# Shaping a nanobody against a bacterial VOC domain protein

The target is a bacterial VOC domain-containing protein: MQIRHVIIKVDDQDKALAFYTSVLGFRKSQDRPGRVRWLTVASPRGPKGVELVLESNAHAPARASQKALYDAVFPAAILSTKDIAAEYQRLKGLGVKFRGKPKKMGSSTFVFFDDTCGNYIVLLQSEP

The starting binder is a nanobody: EVQLVESGGGLVQAGGSLRLSCVASGIDLDDDTNAWYRQPPGNERDWVATIHPDIRTYADSVKGRFTVSRDNAKNTLYLQMNSLEPEDTATYYCWDHNDSIWGQGTLVTVSS

Residues are numbered sequentially along each chain, without an antibody numbering scheme. All structures and mutation effects here are computed, not measured.

The site on the target includes a helical stretch from Thr21 to Leu24, followed by Gly25 and a strand bearing Arg27. One loop supplies Pro44 and Arg45, and another carries Lys82 and Asp83 toward a helix presenting Ala86, Glu87, Gln89, Arg90, Gly93 and Leu94.

In the starting model, the binder covers that helix with Tyr37, Trp47 and Trp102 of its framework and Trp95 of CDR3, its third binding loop. CDR2 lies against target Ser22, while aspartates in CDR1 and CDR3 gather around target Arg45.

## The loops beside target Lys82, Ser22 and Arg45

The first variant, S100H in CDR3, is predicted to bind far more weakly than the start. Ser100 rests against target Lys82, but with histidine there the binder cannot be placed reliably. A ring may be too bulky for this spot, though there is no dependable structure to confirm it.

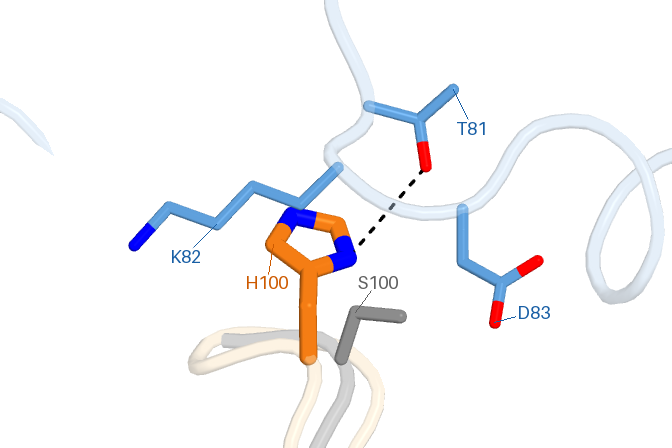
S100H beside target Lys82 and Asp83, with the old side chain in gray, the new one in orange and target residues in blue. The close-ups each come from a single predicted structure, whose polar contacts are dashed; a bond that most other predictions lack is treated as absent in the text.

I55H in CDR2 ranks about the same as the start and is not kept. Histidine leans on target Ser22 as isoleucine does, suggesting that this contact does not require an aliphatic side chain. Losing binder Thr50's contact with target Arg90 has no evident net cost.

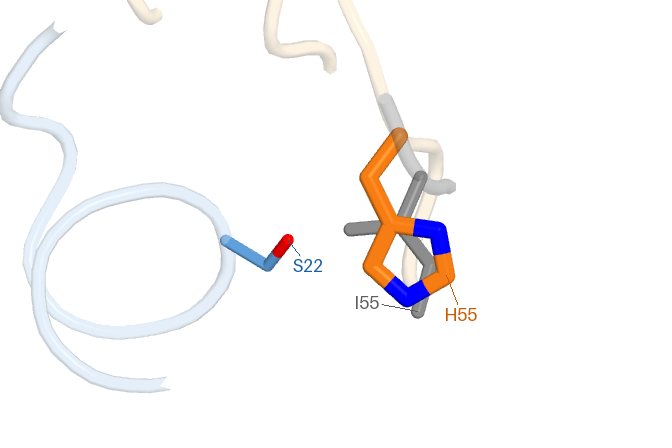
I55H next to target Ser22.

With D28P in CDR1 and S100L, the modelled interaction gets much weaker. Asp28 only grazes target Arg45, Ser100 touches target Lys82, and the variant yields no trustworthy complex. Crowding at position 100 would fit both leucine and histidine, but proline also restricts the backbone and may share the blame.

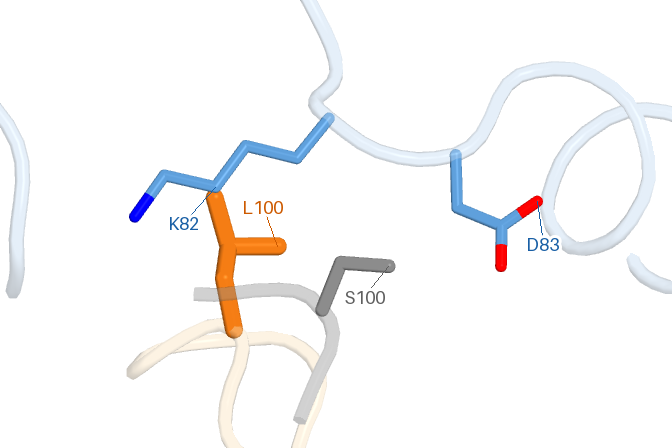
S100L near target Lys82 and Asp83.

D32A in CDR1 leaves predicted binding essentially unchanged, so the starting design stays. Asp32 touches target Pro44 and forms a salt bridge, a pairing of opposite charges, with target Arg45. Alanine hardly reaches either. The bridge appears dispensable here, perhaps because binder Asp96 and Asp99 pair with the same arginine.

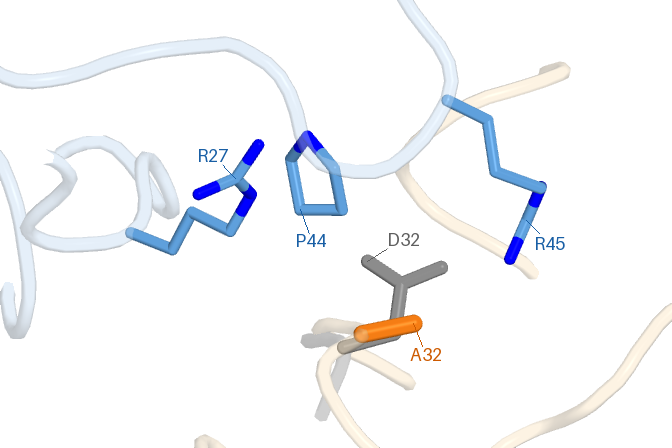
D32A with target Arg27, Pro44 and Arg45.

The CDR3 combination D96S, N98S and D99E ranks far worse. All three original residues engage target Arg45, the aspartates through salt bridges and Asn98 through packing and a hydrogen bond to its backbone. The variant has no reliable placement. Disturbing several partners at once may be too much, even though glutamate preserves one charge.

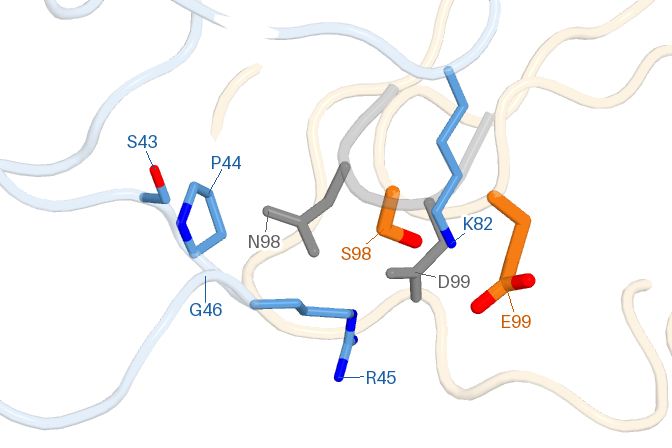
N98S and D99E near target Pro44, Arg45 and Lys82.

## Around target Gly25 and Glu87

H97R in CDR3 is predicted to bind far more tightly and becomes the best design so far. His97 hydrogen-bonds to target Glu87, Arg90 and the backbone of Leu24. Arginine bonds to the backbones of both Leu24 and Gly25, and lies along Glu87 while forming a salt bridge with it.

Its length, positive charge and several hydrogen-bond donors probably let it tie these two parts of the target together, outweighing the nearby positive charge of target Arg90. Binder Ser100 also gains a hydrogen bond to target Asp83.

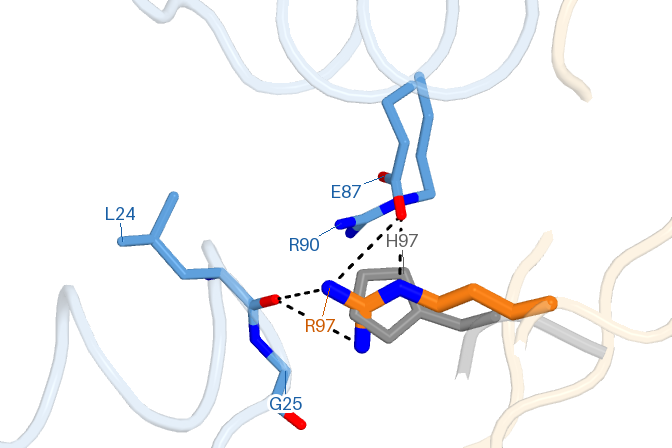
H97R among target Leu24, Gly25, Glu87 and Arg90.

Adding T33L in CDR1 with H52R and I55K in CDR2 is expected to hurt. Thr33 skims target Gly25, whereas leucine reaches target Arg90. Arg52 keeps histidine's contact with Gly25 and adds a hydrogen bond to the backbone of target Thr21, and Lys55 stays against target Ser22. Meanwhile, CDR1's contacts with target Arg45 rearrange. The extra positive charge may be unwelcome in CDR2, but the three effects cannot be separated.

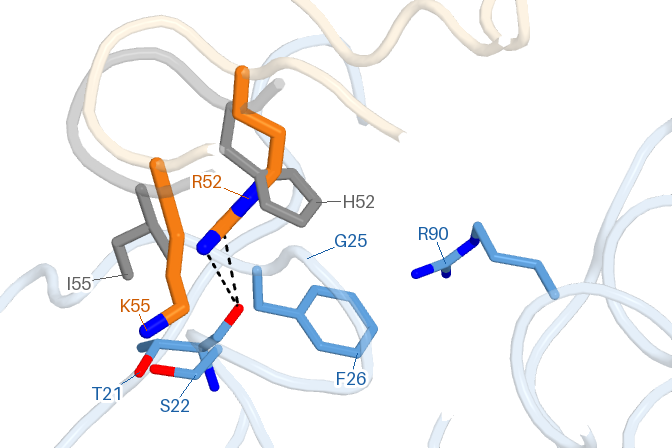
H52R and I55K with target Thr21, Ser22, Gly25 and Arg90.

For D32E, R97H and N98D, the predicted effect is strongly negative. Glu32 preserves the salt bridge to target Arg45. Asp98 stays against that arginine and adds target Pro44, but lacks asparagine's backbone hydrogen bond to target Lys82. His97 gives up the salt bridge to target Glu87 and the bond to Gly25. This reversal is the likeliest cause, given how much H97R achieves alone.

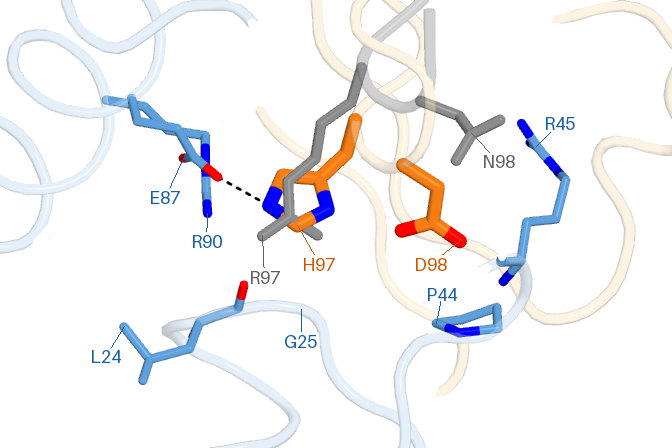
R97H and N98D with target Leu24, Gly25, Pro44, Arg45 and Glu87.

## The rim from target Ser22 to Arg45

The variant carrying L29F, I55V and D99S ranks far below the best design so far. In CDR1, Phe29 loses leucine's faint touch on target Arg45, while in CDR2 valine still meets target Ser22. Asp99 pairs with target Lys82 in this background, and serine finds no lasting partner. Binder Arg97 also stops packing against target Glu87, so the damage may spread beyond the mutated positions.

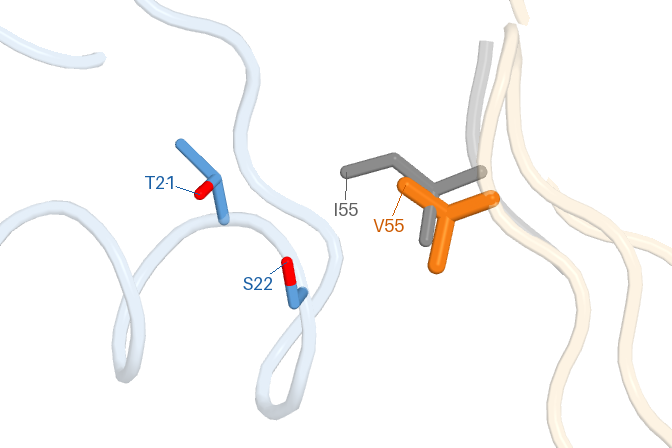
I55V beside target Thr21 and Ser22.

H52R with N98D weakens the modelled interaction. Arg52 adds hydrogen bonds to the backbones of target Thr21 and Gly25, while Asp98 remains on target Arg45 without the bond to Lys82. Binder Asp28 and Asp30 lose their backbone hydrogen bonds to that arginine. New bonds at a mutated position evidently do not guarantee a better interface overall.

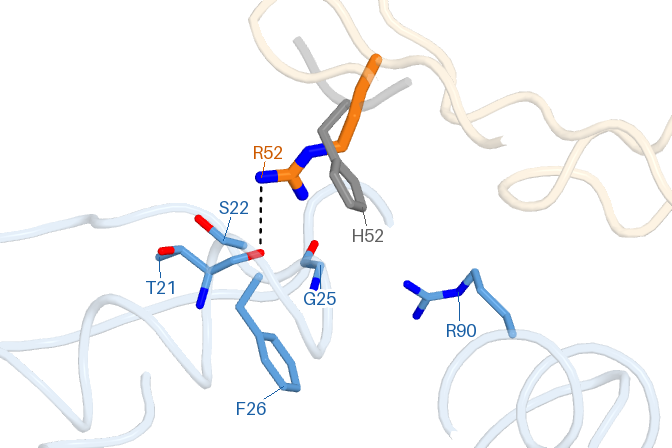
H52R near target Thr21, Gly25 and Arg90.

T33L, T57Y and N98D together are predicted to bind more tightly, and all three are carried forward. Leu33 trades threonine's marginal contact with target Gly25 for packing against Arg90, whose long side chain offers some nonpolar surface. In CDR2, Tyr57 replaces threonine with a broad ring against target Leu94. Asp98 touches target Pro44 as well as Arg45, and binder Asp99 regains its salt bridge to that arginine.

Better nonpolar packing and charge matching are plausible reasons. T57Y is the only mutation new to this variant, but the other two previously had different companions, so none can take sole credit.

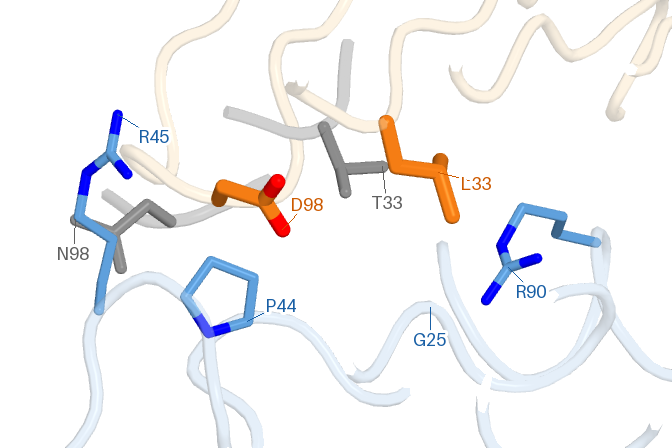
N98D and T33L with target Gly25, Pro44, Arg45 and Arg90.

## CDR2 and its neighbours along target Thr21 to Phe26

On this new background, H52R with I55K ranks far worse. Arg52 keeps the contact with target Gly25 and bonds to the backbones of Thr21 and Phe26, while Lys55 loses isoleucine's slight contact with target Ser22. These contacts do not explain so large a drop. Every variant containing Arg52 has ranked worse, although it is never tested alone.

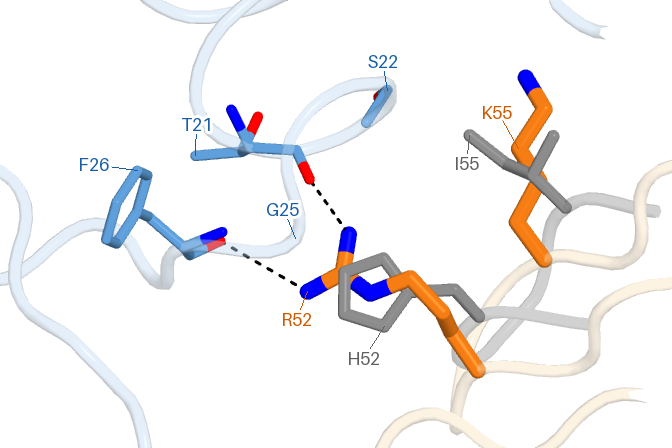
H52R and I55K beside target Thr21, Ser22, Gly25 and Phe26.

H52Y, D98M and D99E are expected to hurt considerably. Tyr52 adds a hydrogen bond to the backbone of target Gly25, and Glu99 retains the salt bridge to target Arg45. Met98 still touches that arginine but loses target Pro44, and binder Asp32 loses its salt bridge. Replacing a short acid with a long neutral chain at position 98 is one possible cause.

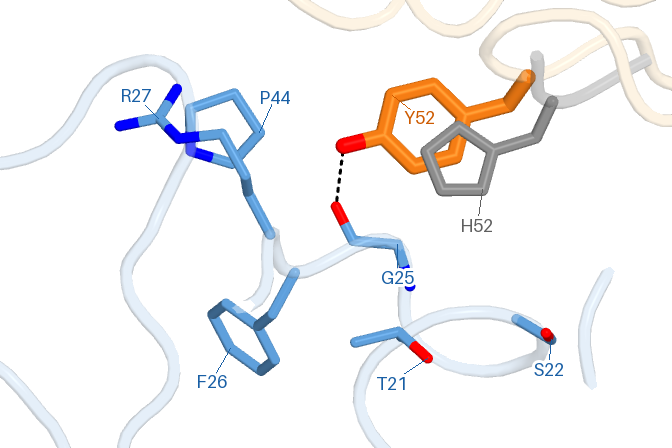
H52Y with target Thr21, Ser22, Gly25 and Phe26.

The predicted effect of D32E, L33M and H52Q is roughly neutral, and they are not kept. Glu32 maintains the bridge to target Arg45, and Met33 takes over leucine's packing against target Arg90, as suits two conservative swaps. Gln52 only brushes the surface around target Gly25, hinting that histidine's contact there is not essential.

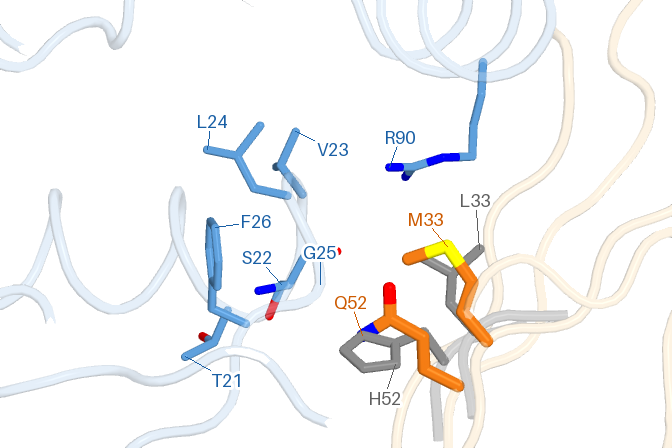
H52Q and L33M near target Thr21, Ser22, Gly25 and Arg90.

Combining H52K, I55K and R97H makes the modelled interaction much weaker. Lys52 shifts from target Gly25 to Thr21 and Ser22, and position 55 remains at the fringe of Ser22. His97 again lacks arginine's salt bridge to target Glu87 and its bond to Gly25. That loss probably matters, though the two lysines may contribute.

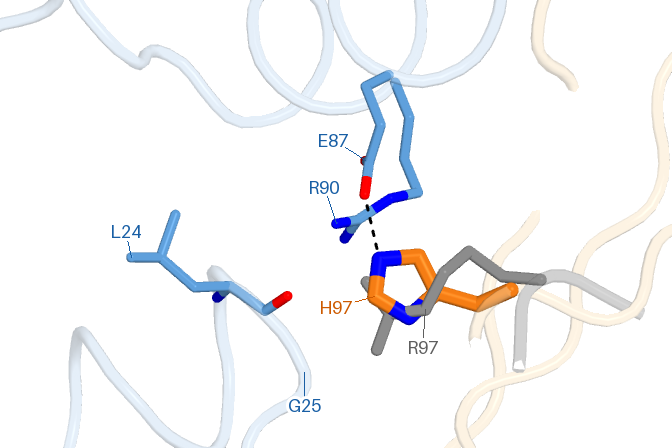
R97H among target Leu24, Gly25, Glu87 and Arg90.

## CDR2 at target Ser22 and CDR3 at target Arg45

H52I with D99R ranks better and becomes the best design so far. Ile52 settles against target Ser22 instead of Gly25. Binder Ile55 now packs there too, and Tyr57 hydrogen-bonds to that serine's backbone.

Arg99 exchanges a salt bridge with target Arg45 for direct packing between two positive side chains, which charge alone would argue against. Arginines can stack, and neighbouring aspartates may soften the repulsion. It is also possible that a snugger CDR2 pays for a cost at position 99.

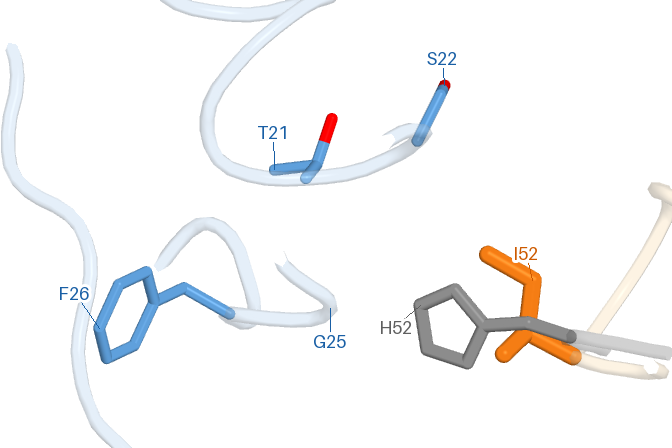
H52I beside target Thr21, Ser22 and Gly25.

D98Q is predicted to bind far more weakly, so Asp98 stays. Aspartate lies against target Pro44 and Arg45. Glutamine keeps Arg45 and gains a backbone hydrogen bond to target Lys82, but leaves Pro44, and binder Asp32 loses its salt bridge. A short acidic side chain seems to suit this spot, perhaps especially once binder Arg99 adds positive charge nearby, since neutral asparagine serves in earlier designs.

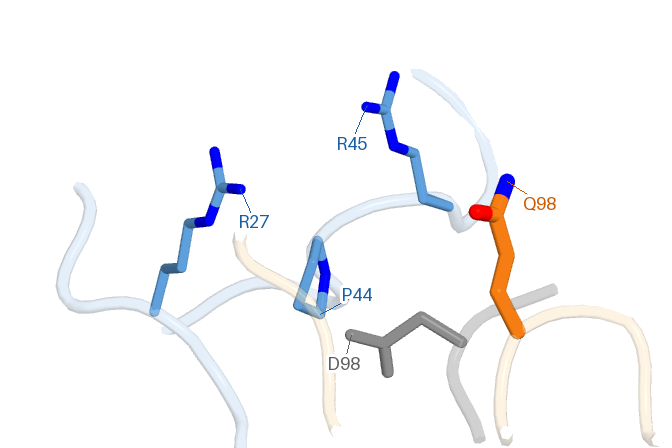
D98Q with target Arg27, Pro44 and Arg45.

## The interface as a whole

The best design overall carries T33L, H52I, T57Y, H97R, N98D and D99R. It ranks far better than the start, and its interface is predicted with confidence.

Its sequence is: EVQLVESGGGLVQAGGSLRLSCVASGIDLDDDLNAWYRQPPGNERDWVATIIPDIRYYADSVKGRFTVSRDNAKNTLYLQMNSLEPEDTATYYCWDRDRSIWGQGTLVTVSS

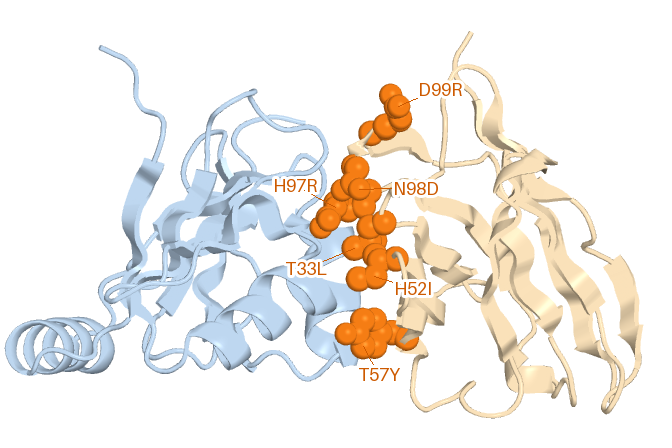
The whole final complex, with the target in pale blue, the binder in pale orange and side chains that differ from the start as orange spheres.

The predictions favor a binder that covers the target helix from Ala86 to Leu94 with aromatic and nonpolar side chains. Binder Tyr37, Trp47, Trp95 and Trp102 provide that surface, although no mutation tests them, and Leu33 and Tyr57 add to it. The clearest preference is for arginine at binder position 97, linking target Glu87 to the backbones of Leu24 and Gly25. A short acid is favored at 98, beside target Pro44 and Arg45, and small serine at 100, beside target Lys82.

Around target Ser22, the predictions lean toward uncharged packing residues such as binder Ile52 and Ile55. Individual salt bridges to target Arg45 seem negotiable, since binder position 32 tolerates alanine in the starting design and 99 accepts arginine alongside H52I. The predictions argue against bulk at 100, long neutral side chains at 98 and a return to histidine at 97. They also discourage lysine or arginine at 52 and lysine at 55, though that evidence comes only from combined mutations.